A nanobody against an N-acetyltransferase domain-containing protein

A proline in a surface loop is the landmark of this site on the target, an N-acetyltransferase domain-containing protein. Its ring and the two alanines after it form a small nonpolar ledge, with a helix bearing aromatic and charged side chains nearby.

Target sequence: MSISVTTWSLEQTSPDDLRPAAGPAGDVRIVRAEVPSAEFSRFLYTAVGDDVSWRDRLALTRERWQEVVAAPGVETWVAYERGTPAGYIELAAQDGATVEIVYFGLIPAFRGRRIGGHLLSYGVARAWDLAERWPGTEPTKRVWLHTCSKDGPYAMDNYLRRGFRLFDTTIEEEL

Starting nanobody: DVQLVESGGGLVQPGGSLRLSCAASESRFSEYPMAWYRQGPGEQRELVAVINYGGIDDYADSVKGRFTISRDNAKNMVYLLMSNLRPEDTAVYYCNRYYRGPWGQGTQVTVSS

A model of the two together, with the target as the first chain:
């Protein structure tokens, strides 16, 4: 039996498009992983994505994974609840003063606790000011992402609440 | 290189009100969200309120309904109106971009009878 998979592409085109979310008080910290680590990135990817079918990056060798996360303009921001990783957002600078949100999500045990809106809010703010951290990168003019029907029930709503706008929809059949 | 100066703190009784002010240098103020943070004795700094350039705001659960953040973009000013203050609101309050440091001196708020 084939299934339909819908992919939505969403964007912000001004820093003022971001609708910020303060989230839970006091117990959640968002910290950049400034030393790139394929091992840590793979842990986050697997912990967040296993139950929503994230599989594509798992095909990379450790060395290629390290190259991706260590590339200029790539940032990993991790939410911690009292020292435990709760989720992450990965940003990648692209040509045309564009930043993609490559991955965003929470580890399942931390979902539904208002951490996701806060992490997304903070990560989008970091996408808008990314050039401050990367000499030679153009100031951001656009932040975008794509998400699909297989990413679970919270993804689309969270993006829309943070001020993202839909700009493309594609539908494909999968077996 | 944003210079931020907080003011308006003081000693108030429980149930009282204060208005904090933050003066920011202009270069990055107008396009970025601005925020208030606080740090109580022996505690870590926590986000209290955030507001984007167009005035959309949000609040930490501990202050919702009692605190109001606002900004005057023409003057590069951010404000925090604090109402119905409680002893647990005692802290040094800091203004910053919606980002970590560098931090200014902050302004002390003490809620005590």

Numbering is sequential along each chain rather than by an antibody scheme. All structures and binding outcomes here are computed, and none has been checked by experiment.

At the start, the nanobody's CDR2 lies along the target from D16 to A22, covering that proline, P20. CDR3 meets the target helix from S121 to E132, CDR1 touches the target's P15 and D129, and the framework reaches its R29 and R114. Each step makes one or more swaps in the nanobody and is compared with the incumbent, the best design so far.

Step 1. D58Y replaces a CDR2 aspartate that packs on the target's A21 and A22 and hydrogen-bonds to the A22 backbone. The swap is predicted to diminish binding sharply. The variant has no reliable pose, so its contacts cannot be read, but a large ring probably cannot fit where a short side chain sits so close to the main chain.

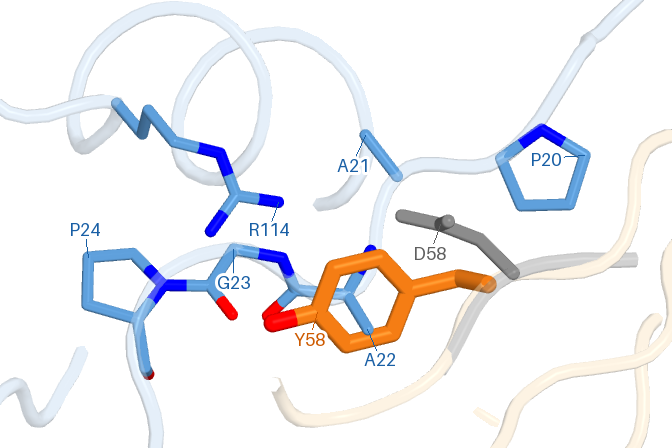
D58Y, laid onto the earlier pose near target A21 and A22, with the old side chain gray, the new one orange and target residues blue. Throughout, dashed lines are the polar contacts of just the one model drawn; some don't hold up in repeat predictions, and the text doesn't count them.

Step 2. G54S and R97Y come together. In CDR2, G54 makes a backbone hydrogen bond to the target's D16, while R97 in CDR3 forms a salt bridge with the target's E132. The pair is predicted to diminish binding and leaves the placement uncertain. Tyrosine cannot supply the charge, and serine may disturb a turn that suits glycine, so either could be responsible.

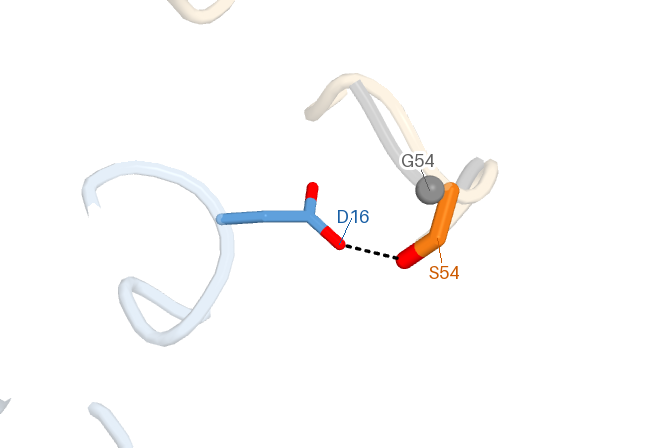
G54S beside the target's D16.

Step 3. R28I changes a CDR1 residue with no steady hold on the target. Predicted binding stays about level, and the incumbent remains. The isoleucine finds no partner either. Elsewhere, small gains and losses seem to cancel: the nanobody's R100 pairs with the target's E132, for instance, while its I56 leaves P20.

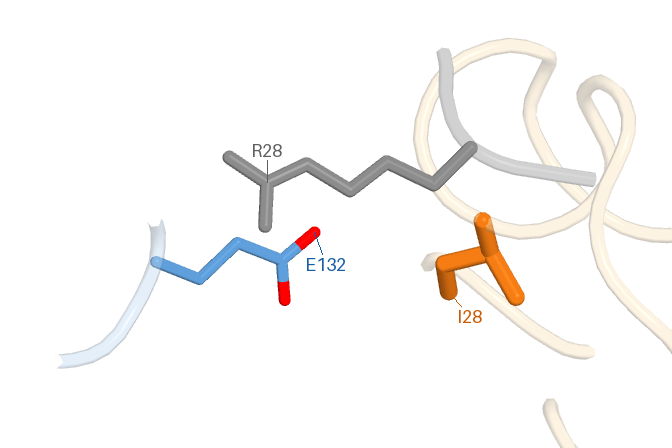
R28I, shown with the target's E132.

Step 4. S30K alters another CDR1 residue without a steady contact, and Y59L replaces a CDR2 tyrosine that only grazes the target's A22 and G23. Together they make little difference to predicted binding, and neither is kept. K30 stays free and L59 still brushes A22, as one might expect of peripheral positions. The nanobody's Y98 loses its hydrogen bond to the target's A21 backbone at no evident cost.

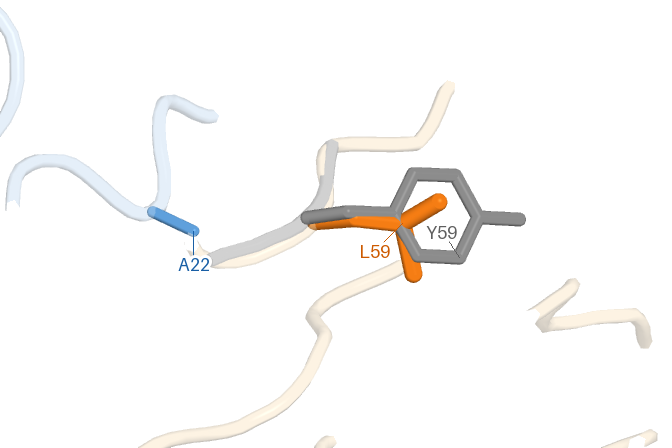
Y59L near the target's A22.

Step 5. D58S shortens the residue bonded to the target's A22 backbone, and R97K exchanges the partner of the target's E132 for another cation. Binding is predicted to diminish greatly. No trustworthy pose emerges. Serine may fall short of the backbone, and lysine lacks arginine's reach and forked hydrogen-bonding head, but the two effects cannot be separated.

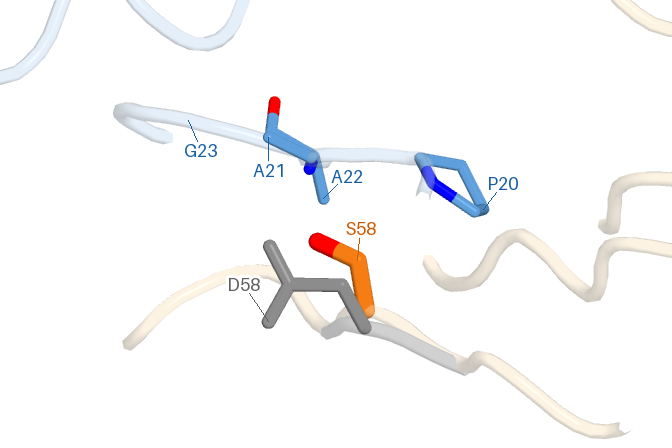
D58S, laid onto the earlier pose beside target residues P20 to G23.

Step 6. V50I adds a single carbon to a CDR2 valine resting on the target's P20 and A22. This is predicted to diminish binding severely, with no dependable docking. Since both residues are hydrophobic and branched, the likely trouble is size: valine may already fill the space over the ledge.

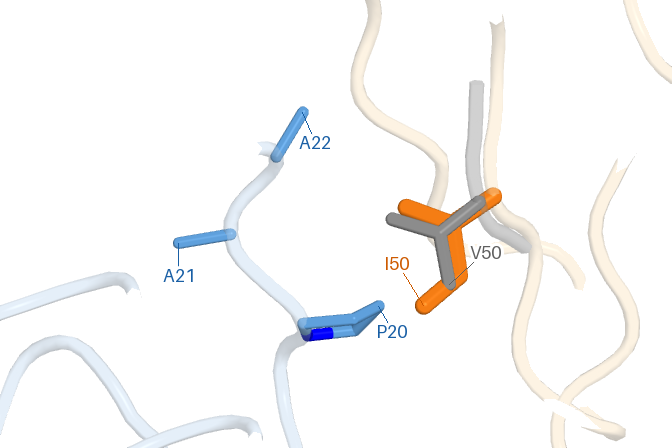
V50I facing the target's P20, A21 and A22.

Step 7. D58T puts threonine in place of the aspartate lying against the target's A21 and A22. The prediction is for greatly diminished binding, and the complex is again poorly defined. With tyrosine and threonine each failing alone, bulk cannot be the whole explanation. Aspartate's carboxylate, placed to accept a backbone hydrogen bond, is probably what matters.

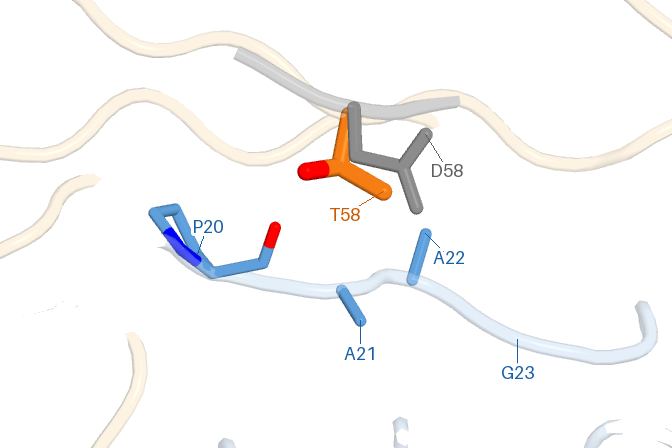
D58T, laid onto the earlier pose next to the target's A21 and A22.

Step 8. Y98D replaces a CDR3 tyrosine that spans the target's loop and helix. It hydrogen-bonds to the A21 backbone and S121, packs on Y122 and A125, and bonds through its own backbone to R126. The swap is predicted to diminish binding drastically. The model cannot place the variant with confidence, plausibly because a short, charged residue leaves the ring's space empty and is costly to bury.

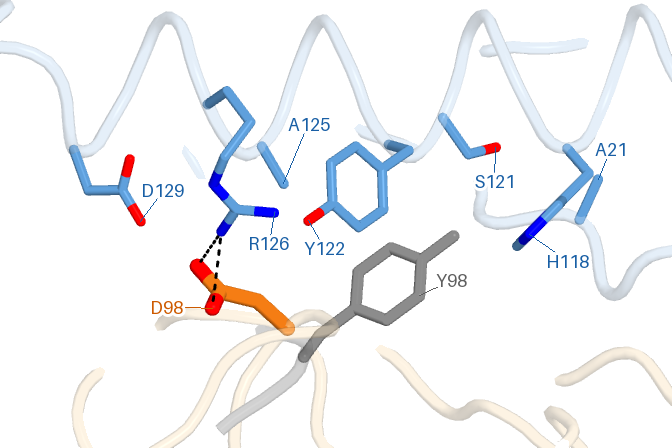
Y98D among the target's A21, S121, Y122, A125 and R126.

Step 9. Y98L sets a nonpolar side chain in that same spot between the target's A21 and its helix. Binding is predicted to diminish, though less than with aspartate. L98 only skims the target's P20, S121 and R126, while the neighbouring Y99 takes over a hydrogen bond to S121. Leucine seems to preserve some hydrophobic bulk, but it has neither tyrosine's flat ring nor its hydroxyl.

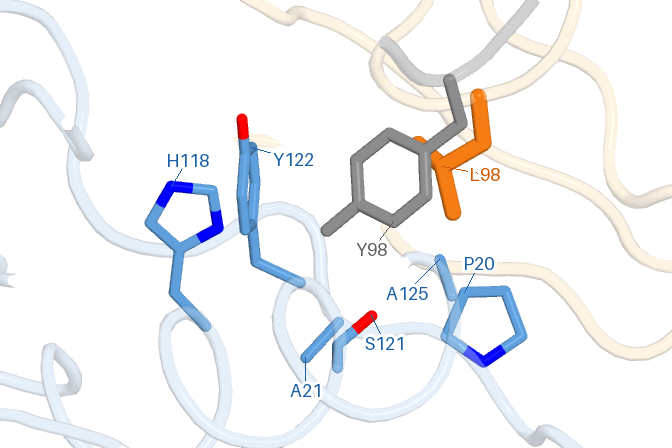
Y98L with the target's P20, A21, S121, Y122 and A125.

Step 10. P33V changes a CDR1 proline in faint contact with the target's L18. It is predicted to boost binding, and the variant becomes the incumbent. V33 packs on the target's P20, while the nanobody's I56 lets go of it and Y99 settles against the target's H118 and Y122. A small branched hydrocarbon suits the proline ring, although freeing the CDR1 backbone from its own proline may also help.

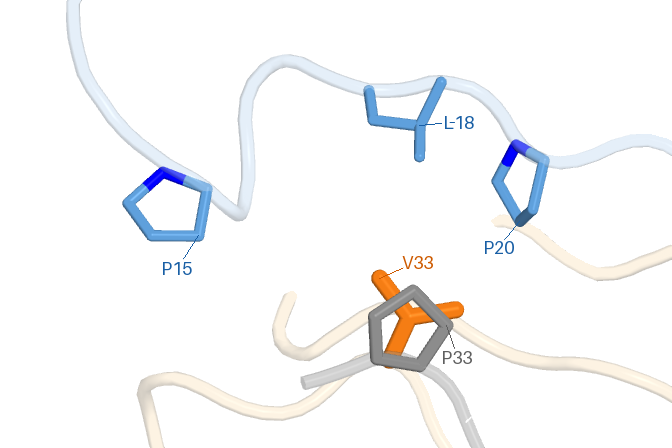
P33V near the target's P15, L18 and P20.

Step 11. R97S removes the salt bridge to the target's E132, and Y99R replaces the ring now packed on the target's H118 and Y122. A steep loss of binding is predicted, and no credible pose is found. An arginine two positions along evidently does not make up for the changes, perhaps because it would sit near the target's positively charged R126.

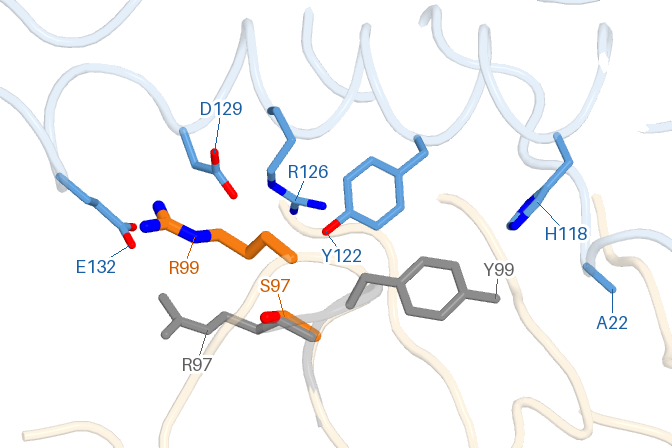
Y99R and R97S, laid onto the earlier pose by the target's H118, Y122, R126 and E132.

Step 12. Y59S, Y98Q and R100L arrive together. Y59 brushes the target's A22, Y98 links its A21 to the helix, and R100 forms salt bridges with its D129 and E132 while lying close to the like-charged R126. The combination is predicted to diminish binding heavily. S59 still brushes A22, Q98 packs only on Y122, L100 has no steady contact, and V33 slips off P20. Given steps 8 and 9, losing the tyrosine at 98 is the leading suspect, though it is not isolated here.

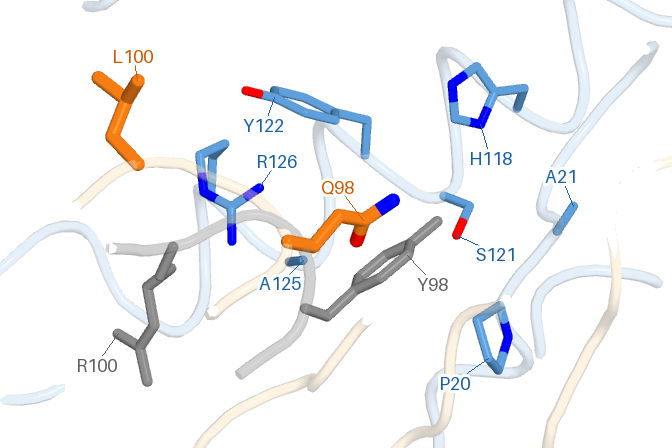
Y98Q and R100L, with the target's A21, S121, Y122, A125 and R126.

Step 13. S30K returns at its contact-free CDR1 position, now with R100S, which removes the arginine lying among the target's R126, D129 and E132. The pair is predicted to boost binding, so both swaps join P33V in the incumbent. K30 still has no steady partner, but S100 makes a backbone hydrogen bond to the target's Y122. The nanobody's Y32 now bonds to E132, and its Y98 to H118. Relief of repulsion from R126 may contribute, though leucine also removed that charge in step 12, and neither swap is tested alone.

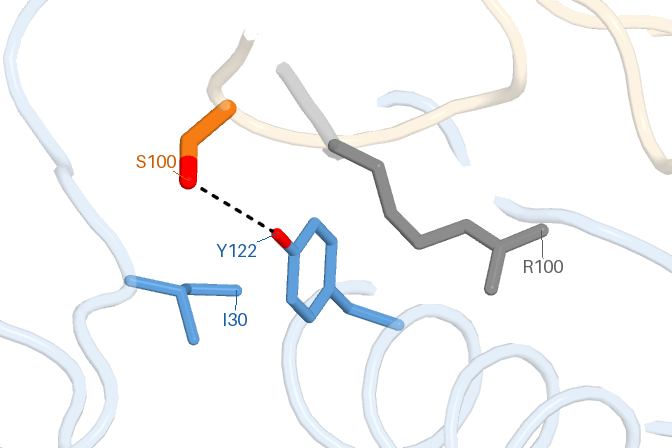
R100S near the target's I30 and Y122, with the old binder laid onto the new pose.

Step 14. E31K reverses the charge of a CDR1 residue that just grazes the target's P15. Predicted binding diminishes, and the swap is dropped. K31 lightly touches P15 and D16 without forming a salt bridge, and the nanobody's Y99 loses a hydrogen bond to the target's R133. These contacts do not clearly explain the decline.

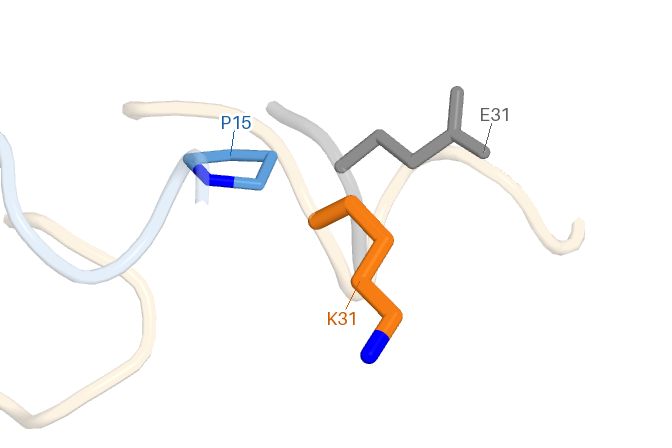
E31K beside the target's P15.

Step 15. F29S, E31S and Y99G all shrink side chains. The nanobody's F29 has no steady contact and E31 grazes the target's P15, whereas Y99 packs on the target's W77 and R126 and hydrogen-bonds to its R133. The trio is predicted to boost binding and is carried forward. Neither new serine engages the target, and G99 only skims Y122 and R126. However, the nanobody's Y32 moves from E132 to pack on P15 and D16, and S100 bonds to D129, even as V33 leaves L18 and P20. Smaller residues may let both loops seat more comfortably, but no single swap can claim the gain.

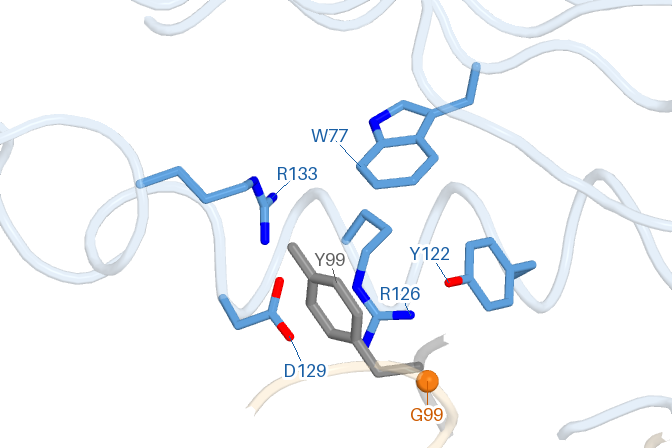
Y99G with the target's W77, Y122, R126, D129 and R133.

Step 16. R28I, still at a position without steady contact, is paired with N52R. In CDR2, N52 hydrogen-bonds to the target's L18 backbone and packs on P20. The result is predicted to diminish binding markedly. I28 remains free, while R52 keeps the asparagine's contacts and adds D16, but the nanobody's Y32 leaves P15 and D16 and its V50 leaves A22. Since R28I was neutral in an earlier background, the long arginine probably costs more by displacing neighbours than it gains.

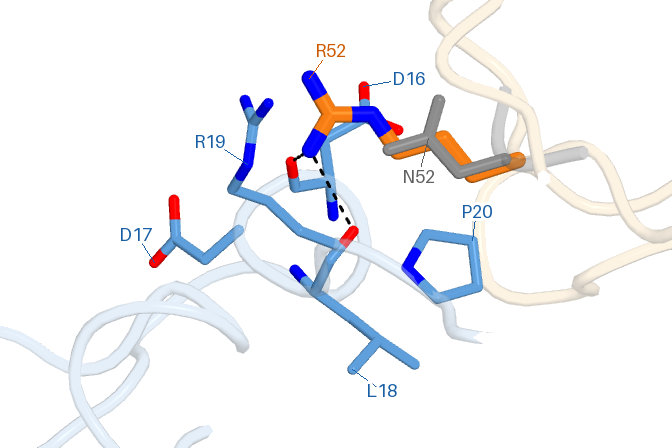
N52R along target residues D16 to P20.

Step 17. N52R is combined with R97K, altering both the contact with the target's L18 and P20 and the salt bridge to its E132. Binding is predicted to diminish by a wide margin, with no well-defined pose. Each swap has appeared in another unfavourable pair, so the blame cannot be divided.

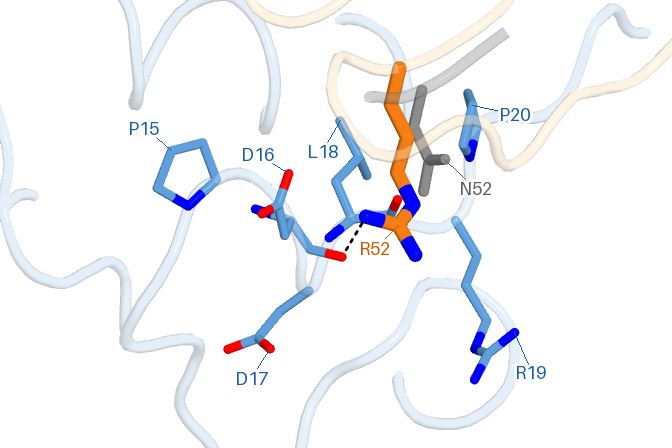
N52R with the target's P15, D16, L18 and P20.

The best design is the incumbent from step 15, carrying F29S, S30K, E31S, P33V, Y99G and R100S. It has a confidently modelled interface and is predicted to bind far better than the start.

Final nanobody: DVQLVESGGGLVQPGGSLRLSCAASESRSKSYVMAWYRQGPGEQRELVAVINYGGIDDYADSVKGRFTISRDNAKNMVYLLMSNLRPEDTAVYYCNRYGSGPWGQGTQVTVSS

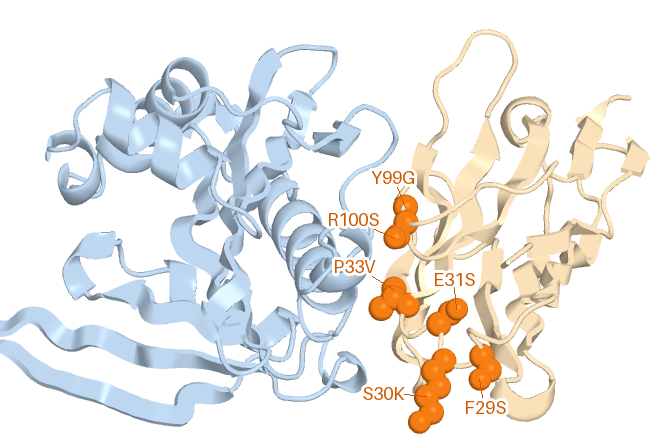
The final complex, with the target pale blue, the nanobody pale orange and the side chains that differ from the start as orange spheres.

The predictions favor a binder that fits the target's loop closely with compact side chains: valine at 50 over P20 and A22, aspartate at 58 for the A22 backbone, and probably asparagine at 52 for the L18 backbone. Against the helix they favor tyrosine at 98, whose ring packs on Y122 and A125 and whose hydroxyl can bond to S121. Arginine at 97 opposite E132 also looks worth keeping, although it is never changed alone. The nanobody's Y32, Y53 and I56 cover the target's P15, D16 and R19, and its framework residues Q44, L47 and D61 add untested contacts with R29, A22 and R114.

The predicted gains lie around this core, with valine at 33 and, in combination, small residues at 29, 31, 99 and 100 alongside lysine at 30. The models argue against extra bulk at 50 or 52, lysine at 31, and giving up the aspartate at 58 or the tyrosine at 98.